The target is bacterial Endonuclease I: MKYNTGQQKVSNYNYSLQLFWRDLYGRGGMTVYSQQRFGHVKPSWTNAEHIFPMAWVVNSLNCKDRKDCRRHSKRFKFIEADLHNIYPARKDLNMARGSYSFGEVDRELEERVWLDYEFEIDHKRKLVEPPHVNKGEVARAIFYIVDAYGLNLFRKQAELLRGWNKMDLPSEEEIRRNNMIEKLQQSRNYFIDHPEVIDAIWQDVLFD

The starting binder was a nanobody, numbered here sequentially along its chain: EVQLVESGGGLVQAGGSLRLSCVASGIGSISDLMAWYRQPPGNERDWVATIKDDETDYADSVKGRFTVSRDNAKNTLYLQMNSLEPEDTATYYCWDMVKKIWGQGTLVTVSS

Predicted starting complex, target first:
């Protein structure tokens, strides 16, 4: 059963970034992964992170590359511009993650004591683990994209993210984002309003 | 225990060049994911460049002038800085993105 319709208001990614920095984060905010606060002036060290990576969208739509998708798929352009999938991030961490999957990363305890942030990366296994406070929101963003646009998600990834959604319920900031994004692109992330329904769409996939 | 040590900073005239080095000391190596940051006097740290495997990315203000590279045999990260401008004056830090370790920094001063 489909809970999200996605968005068809914005098909230009550069314009969506104008809405993102000017309106959604015009009074500042906090970066995903590194949890660094920024003010009304966008720092040069930030950019926009697609939580559901565009490389996965390109593969799902069977395009040659991102430029090919943009030329031949209006659906891709709506996905690329969907603010529910876009978060402010440190540029270096955004590049570090690339299109890595989410996972639980084993780290030595002493490395965690000296860290500036809780973001963990396993380059060899191509996994990242966001801070606890980001786990629910990345899960709900991933499930939104999958549900809204009929994309696929590997079973193990879906099981992990289902757990993260349960353990980290929507925050006031996530609700603020949802309200503002509804104003900007005329769509809500239903899983922020009703996180409990994620299990319903999940059950239908698991039993084969 | 791993520590990162930057070197190669100093005083240089505008238009000049410097090469910064960052070497891991102790029992360890630099990671495949490394970055350079800089902190101008009285300002916050700004991102300069990142290297992930063979891929590189740069801040707009340094593109075309700076090049990040590494030599795995020497366990060393480099930042080649060409066409230096007074605005490049800063303490430069290397950052191991996997181990989350900062170096101590090396001062670069570009005079007009």
């Amino acid at each position: 059963m489909k809970y999200n319709t996605g968005q068809q208001k914005v098909s230009n990614y550069n314009y969506s970034l104008q809405l993102f920095w000017r309106d959604l984060y015009g009074r500042g905010g906090m970066t995903v992964y590194s949890q660094q606060r920024f003010g009304h002036v966008k720092p040069s060290w930030t950019n926009a992170e697609h939580i559901f990576p565009m490389a996965w969208v390109v593969n799902s739509l069977n395009c040659k590359d991102r430029k090919d998708c943009r030329r031949h798929s209006k659906r891709f352009k709506f996905i690329e511009a969907d603010l529910h999938n876009i978060y402010p991030a440190r540029k270096d961490l955004n590049m570090a993650r690339g299109s890595y999957s989410f996972g639980e990363v084993d780290r030595e305890l002493e490395e965690r004591v000296w860290l500036d942030y809780e973001f963990e990366i396993d380059h060899k296994r191509k996994l990242v683990e966001p801070p606890h406070v980001n786990k629910g929101e990345v899960a709900r963003a991933i499930f939104y994209i999958v549900d809204a646009y009929g994309l696929n998600l590997f079973r193990k990834q879906a099981e992990l993210l289902r757990g993260w959604n349960k353990m980290d319920l929507p925050s006031e900031e996530e609700i603020r984002r949802n309200n503002m994004i509804e104003k900007l692109q005329q769509s809500r992330n239903y899983f922020i309003d009703h996180p409990e329904v994620i299990d319903a769409i999940w059950q239908d996939v698991l039993f084969d | 225990e791993v520590q990162l040590v930057e070197s190669g900073g100093g005083l240089v005239q505008a238009g000049g060049s410097l090469r910064l080095s960052c070497v891991a000391s102790g029992i360890g190596s630099i990671s495949d994911l490394m970055a350079w940051y800089r902190q101008p006097p009285g300002n916050e740290r700004d991102w300069v460049a990142t290297i992930k495997d063979d891929e590189t990315d740069y801040a707009d203000s340094v593109k075309g002038r700076f090049t990040v590279s590494r030599d795995n045999a020497k366990n060393t990260l480099y930042l080649q800085m060409n066409s230096l401008e007074p605005e490049d004056t800063a303490t430069y830090y290397c950052w191991d993105m996997v181990k989350k370790i900062w170096g101590q920094g090396t001062l670069v001063t570009v005079s007009s």

All structures and outcomes below were computed by a structure prediction model, not measured, and real binding may differ.

The first variant changed two CDR2 residues of the binder, aspartate 53 to glutamate and aspartate 57 to phenylalanine. Asp53 had only grazed the target's His123, while Asp57 had rested against its Met95. The pair was predicted to destabilize the complex. The model could not place this binder reliably, and neither change could be blamed individually.

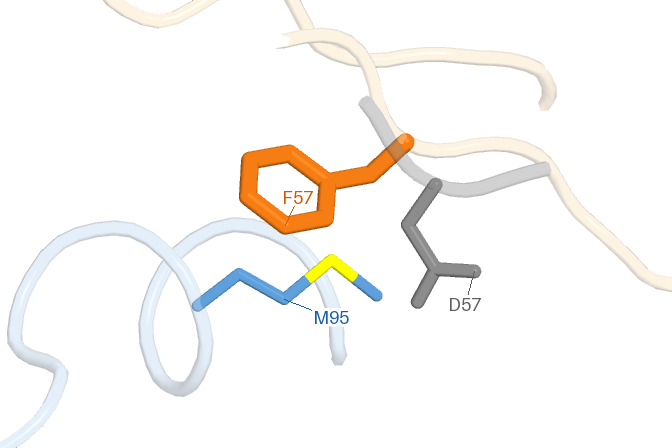
Aspartate 57 to phenylalanine beside the target's Met95, with the old side chain in gray, the new one in orange and target residues in blue. Here and below, any dashes link polar atoms that lie close in one sampled model; some don't hold up in repeat predictions, and the text doesn't count them.

In CDR1, leucine 33 was changed to phenylalanine. The leucine had lain against the target's Ala96 and Ile121. Predicted binding was weaker than for the starting design, with no dependable pose. A rigid aromatic ring may have fitted poorly in the space the leucine occupied.

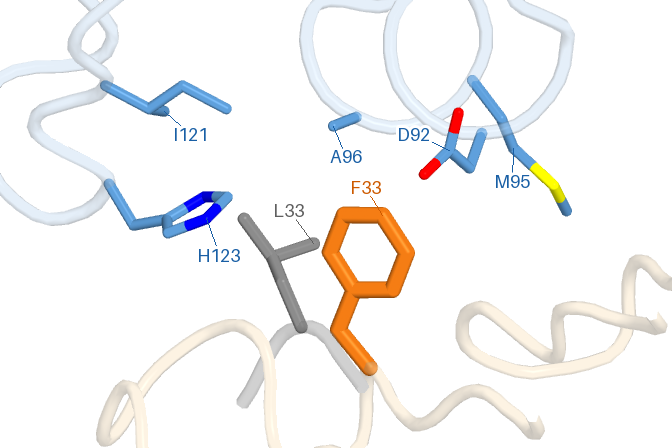
Leucine 33 to phenylalanine, with the target's Ala96, Ile121 and His123.

Another variant changed only aspartate 57 to tyrosine, again at the contact with the target's Met95. This was a poorer predicted binder, and its placement was uncertain. Aromatic rings often sit well against methionine, but here the added bulk or the lost negative charge may have outweighed that. The starting sequence remained the working design.

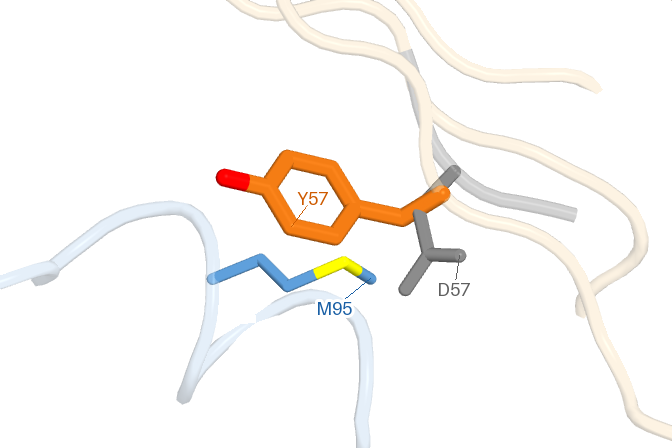
Aspartate 57 to tyrosine, next to the target's Met95.

Further along CDR2, alanine 59, which had no consistent contact with the target, was changed to asparagine. Predicted binding was much stronger, and this became the working design. Asn59 lay against the target's loop residue Ser44 and hydrogen-bonded to it, and the pose shifted. The binder's Asp60 gained a salt bridge to Lys42, its Tyr58 backbone a hydrogen bond to Lys91, and its Arg45 a contact with Trp114. Meanwhile, binder Lys52 lost its bond to the Met95 backbone, and binder Lys100 left Leu115 and Phe119. The amide probably supplied an anchor around which the interface resettled.

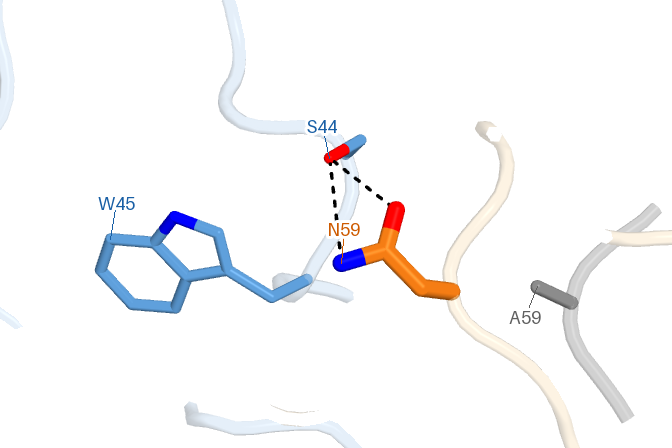
Alanine 59 to asparagine, with the target's Ser44 and Trp45.

Lysine 52 to valine was then combined with aspartate 57 to isoleucine. Lys52 had hydrogen-bonded to the backbone of the target's Ala96, and both old residues had touched its Met95. The changes were predicted to destabilize the complex severely, and no reliable pose emerged. Hydrophobic side chains cannot make the polar bonds of lysine and aspartate, which may have mattered, though the two effects could not be separated.

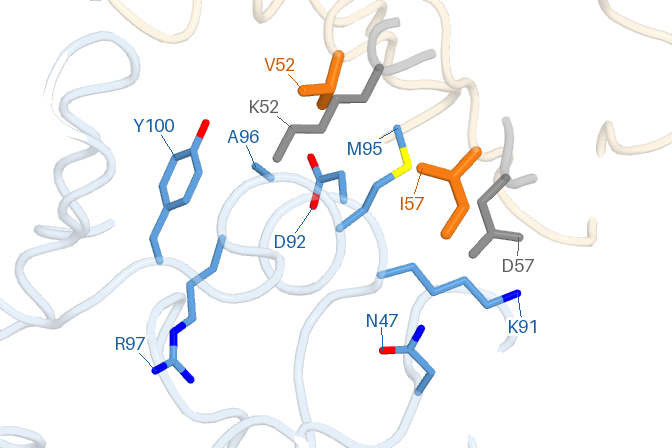
Lysine 52 to valine and aspartate 57 to isoleucine, with target residues including Lys91, Met95 and Ala96.

Leucine 33, now in contact with the target's Ala96 and His123, was changed to glutamine. The result was a far poorer predicted binder. Gln33 hydrogen-bonded to the target's Tyr100 and His123 but gave up Ala96. A few contacts formed elsewhere, while the binder's Tyr37, Arg45 and Lys100 lost their links to Arg90, Trp114 and Glu120, respectively. The new polar bonds apparently did not make up for the nonpolar fit of leucine.

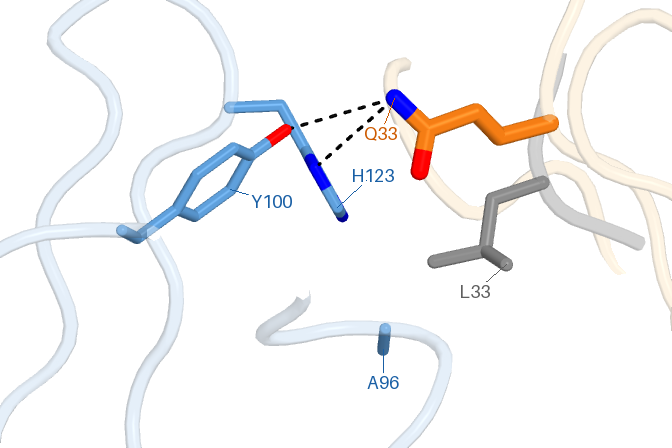
Leucine 33 to glutamine, with the target's Ala96, Tyr100 and His123.

At the same site against the target's Ala96 and His123, the next change was leucine 33 to arginine. Predicted binding was much weaker, and the model found no convincing arrangement. Taken with phenylalanine and glutamine, this suggested that the site preferred a side chain both nonpolar and moderate in size.

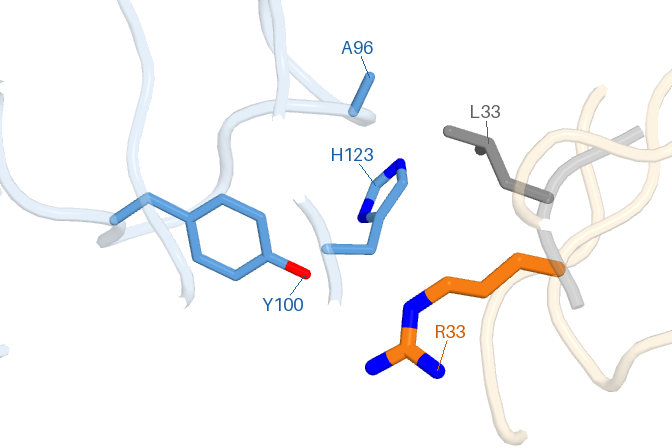
Leucine 33 to arginine, near the target's Ala96, Tyr100 and His123.

Asparagine 59 to serine shortened the residue that touched and hydrogen-bonded to the target's Ser44. It was predicted to destabilize the complex greatly. Ser59 made no lasting contact, and the backbone hydrogen bond between the binder's Asp60 and Ser44 also disappeared. Serine can form hydrogen bonds, but it was probably too short to do so here.

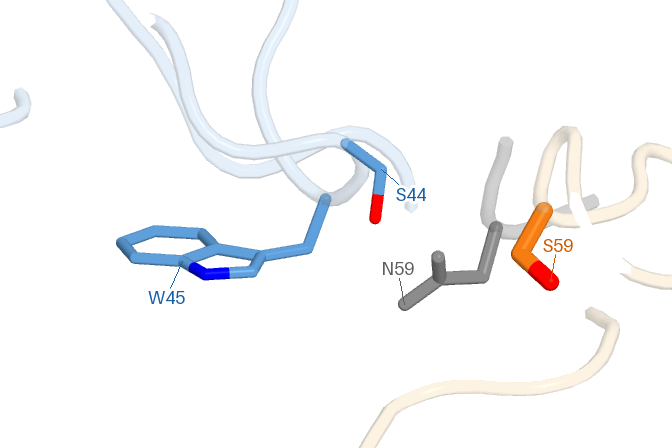
Asparagine 59 to serine, beside the target's Ser44 and Trp45.

One variant paired asparagine 59 to alanine with valine 98 to threonine in CDR3. Asn59 had held the target's Ser44, and Val98 had leaned on its His123. Predicted binding was far weaker. Ala59 only brushed Ser44, Thr98 only brushed the target's Ile121, and the binder's Asp60 lost its bonds to both Lys42 and Ser44. The earlier comparison of alanine with asparagine made position 59 a likely cause, but the threonine's share was unknown.

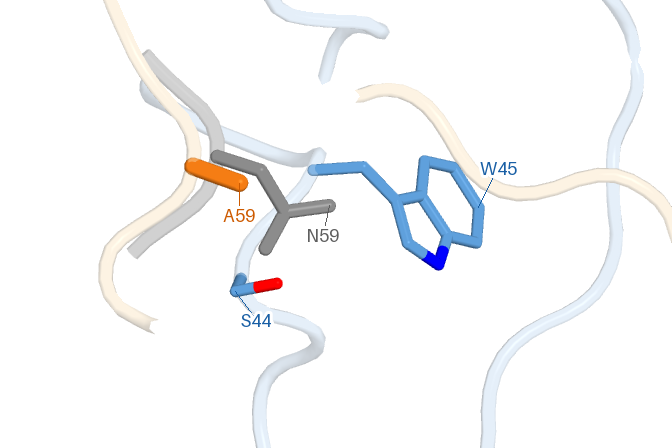
Asparagine 59 to alanine, with the target's Ser44 and Trp45.

Next came tyrosine 58 to arginine in CDR2 together with tryptophan 95 to arginine in CDR3. Tyr58 had bonded to the target's Lys91 through its own backbone, while Trp95 had no persistent contact in the current pose. This was a better predicted binder, and both changes entered the working design. Arg58 kept the backbone bond, Arg95 lightly touched the target's Trp114 and Tyr117, and the binder's Lys100 lost its salt bridge to Glu120. These contacts did not explain the gain, although added positive charge may have suited the acidic target loop near position 95.

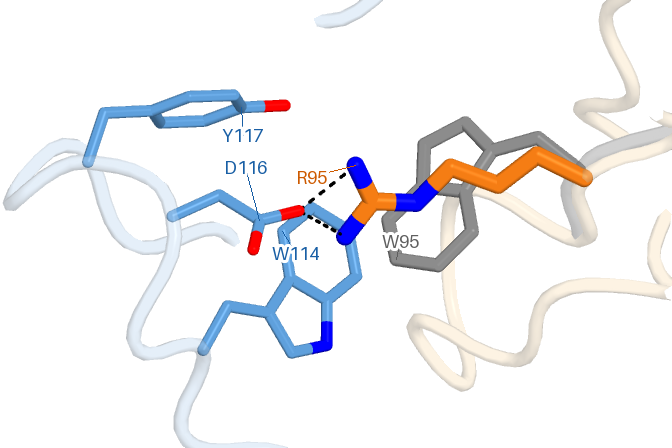
Tryptophan 95 to arginine, with the target's Trp114, Asp116 and Tyr117.

Asparagine 59, the partner of the target's Ser44, was then changed to arginine. Predicted binding was weaker. Arg59 still hydrogen-bonded to Ser44 and lay against the target's Trp45, but the binder's Lys63 came close to the target's Lys91. Repulsion between those lysines, or a poorer fit of the long side chain, may have been responsible. A hydrogen bond to Ser44 was evidently not the whole requirement.

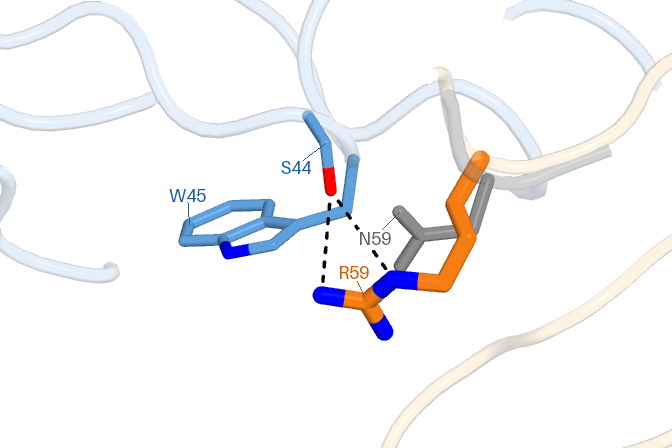
Asparagine 59 to arginine, near the target's Ser44 and Trp45.

In CDR3, lysine 99 to leucine was combined with lysine 100 to glutamine. Neither lysine had a regular partner on the target at this stage. Predicted binding was essentially unchanged, and both lysines were kept. Leu99 stayed out of contact and Gln100 just skimmed the target's Trp114 and Leu115, so these positions seemed to contribute little in this pose.

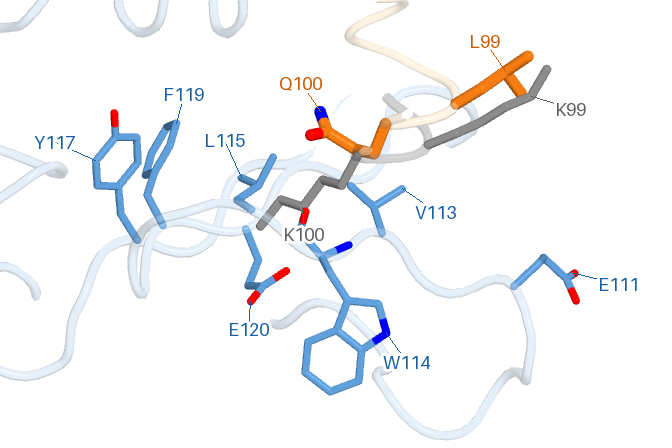
Lysine 100 to glutamine and lysine 99 to leucine, with target residues including Trp114, Leu115 and Glu120.

Arginine 95 to tryptophan restored the original residue while leaving the binder's Arg58 in place. The arginine had made only glancing contact with the target's Trp114 and Tyr117. The change was predicted to destabilize the complex, even though Trp95 settled against the target's Glu111. This showed that Arg95 contributed to the earlier paired gain, plausibly because its charge complemented the loop carrying the target's Glu108, Glu110 and Glu111.

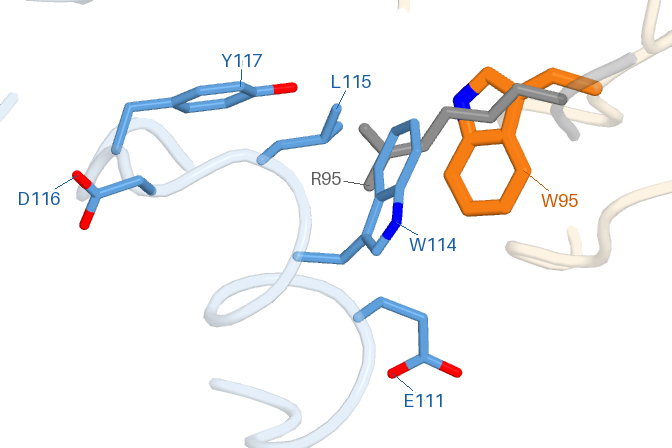
Arginine 95 to tryptophan, with the target's Glu111, Trp114 and Tyr117.

Methionine 97 in CDR3, which had scarcely reached the target's Asp92 and Trp114, was changed to tryptophan. The change was predicted to stabilize the complex and was carried into the working design. Trp97 fitted against the target's helical Asp92, Leu93 and Ala96 and against Ile121 on a strand. The framework also engaged further, with binder Tyr37 and Trp102 meeting Val113 and binder Trp47 meeting Trp114. The broad indole ring probably covered a largely hydrophobic patch that methionine had left underfilled.

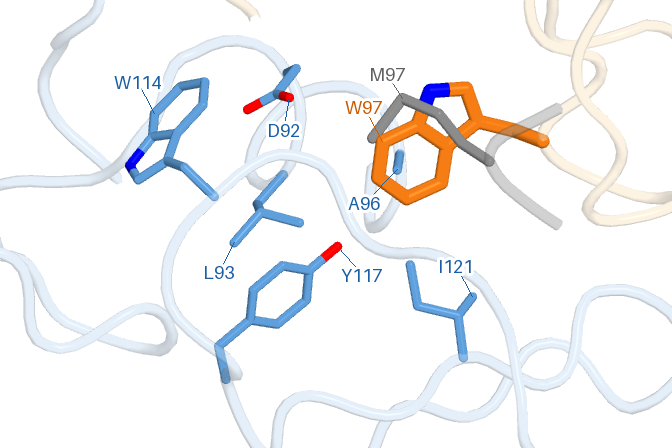
Methionine 97 to tryptophan, with the target's Asp92, Leu93, Ala96 and Ile121.

Next door, valine 98 to lysine altered a residue resting on the target's His123. The variant was about as good a predicted binder as the working design, which kept its valine. Lys98 maintained the His123 contact, perhaps through its aliphatic stem. The binder's Tyr37, Arg45 and Trp47 lost their links to Val113, Glu111 and Trp114, respectively, at no evident net cost.

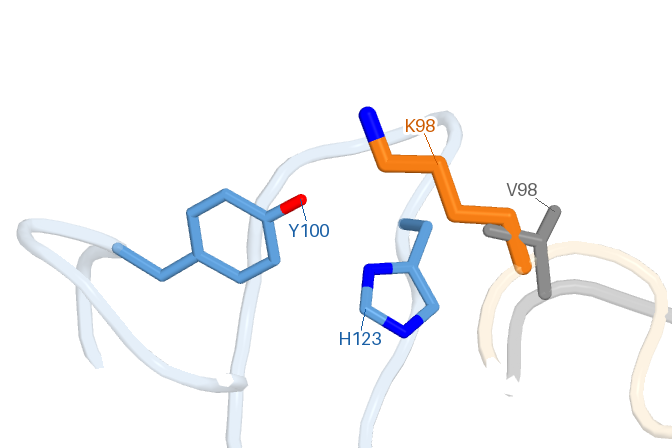
Valine 98 to lysine, with the target's Tyr100 and His123.

Tryptophan 97 to isoleucine replaced the ring spanning the target's Asp92, Leu93, Ala96 and Ile121. Predicted binding was much weaker. Ile97 reached none of them and merely grazed the target's His123. The same framework links disappeared as with Lys98, where their loss had been tolerated, so the vacated patch was the likelier cause. As methionine had also suggested, hydrophobicity without enough surface seemed insufficient.

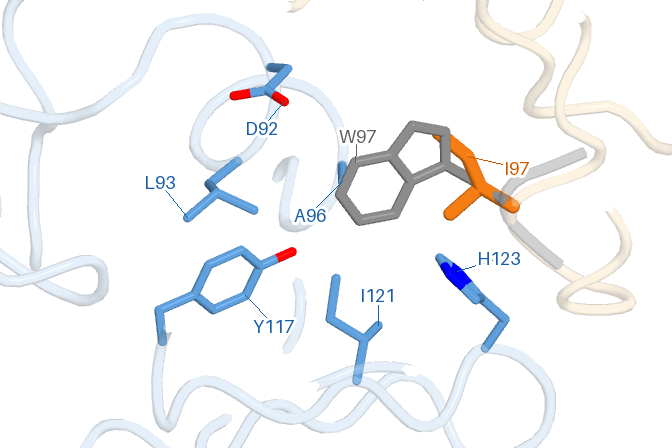
Tryptophan 97 to isoleucine, with the target's Asp92, Leu93, Ala96, Ile121 and His123.

Threonine 50 to tyrosine in CDR2 was paired with valine 98 to serine. Thr50 had sat against the target's Met95, and Val98 against its His123. The combination was predicted to destabilize the complex sharply, and the binder could not be positioned with confidence. Tyrosine may have crowded the target helix, or serine may have removed useful nonpolar contact, but neither was tested alone.

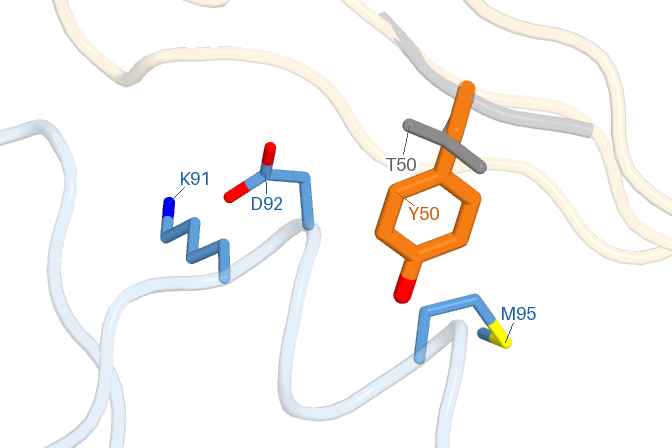
Threonine 50 to tyrosine, with the target's Lys91, Asp92 and Met95.

The best design overall carried tyrosine 58 to arginine, alanine 59 to asparagine, tryptophan 95 to arginine and methionine 97 to tryptophan. It was a far better predicted binder than the starting nanobody, with a confidently modelled interface.

Its sequence was: EVQLVESGGGLVQAGGSLRLSCVASGIGSISDLMAWYRQPPGNERDWVATIKDDETDRNDSVKGRFTVSRDNAKNTLYLQMNSLEPEDTATYYCRDWVKKIWGQGTLVTVSS

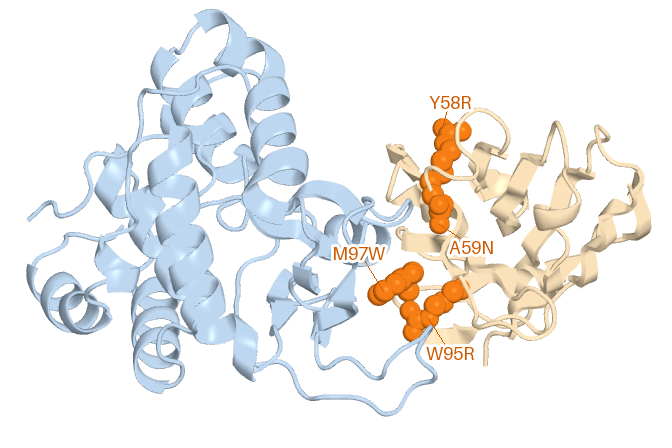
The whole final complex, with the target in pale blue, the binder in pale orange and side chains that differ from the start as orange spheres.

The predictions favored a binder that gripped the target's helix from Lys91 to Ala96 while holding the loops on either side. At the Ser44 loop, they preferred the short amide of binder Asn59 to alanine, serine or arginine. Beside it, binder Asp60 bonded to the Ser44 backbone and formed salt bridges with Lys42 and Lys91. Over the target's Leu93, Ala96 and Ile121, they favored a large aromatic side chain at binder position 97, with a medium aliphatic leucine at position 33 against Ala96.

Charge complementarity also appeared to be favored. In the final model, binder Arg95, Lys100 and Arg45 paired with the target's acidic stretch from Glu108 to Glu111, although only Arg95 had its value shown by a single change. Binder Asp57 paired with Lys91, while Thr50 and Lys52 flanked Met95 and the lysine bonded to the helix backbone. Framework residues Tyr37, Trp47 and Trp102 completed the interface around the target's Asp92, Val113 and Trp114.

Binder positions 98 to 100 tolerated some substitutions, and the side chain at 58 had no demonstrated role. The predictions argued against aromatic, polar or charged replacements for Leu33, smaller side chains at 97, and any of the tested departures from Asn59. Every variant that put an aromatic or hydrophobic residue at binder position 50, 52 or 57 was also a poorer predicted binder, though only tyrosine at 57 was tested by itself.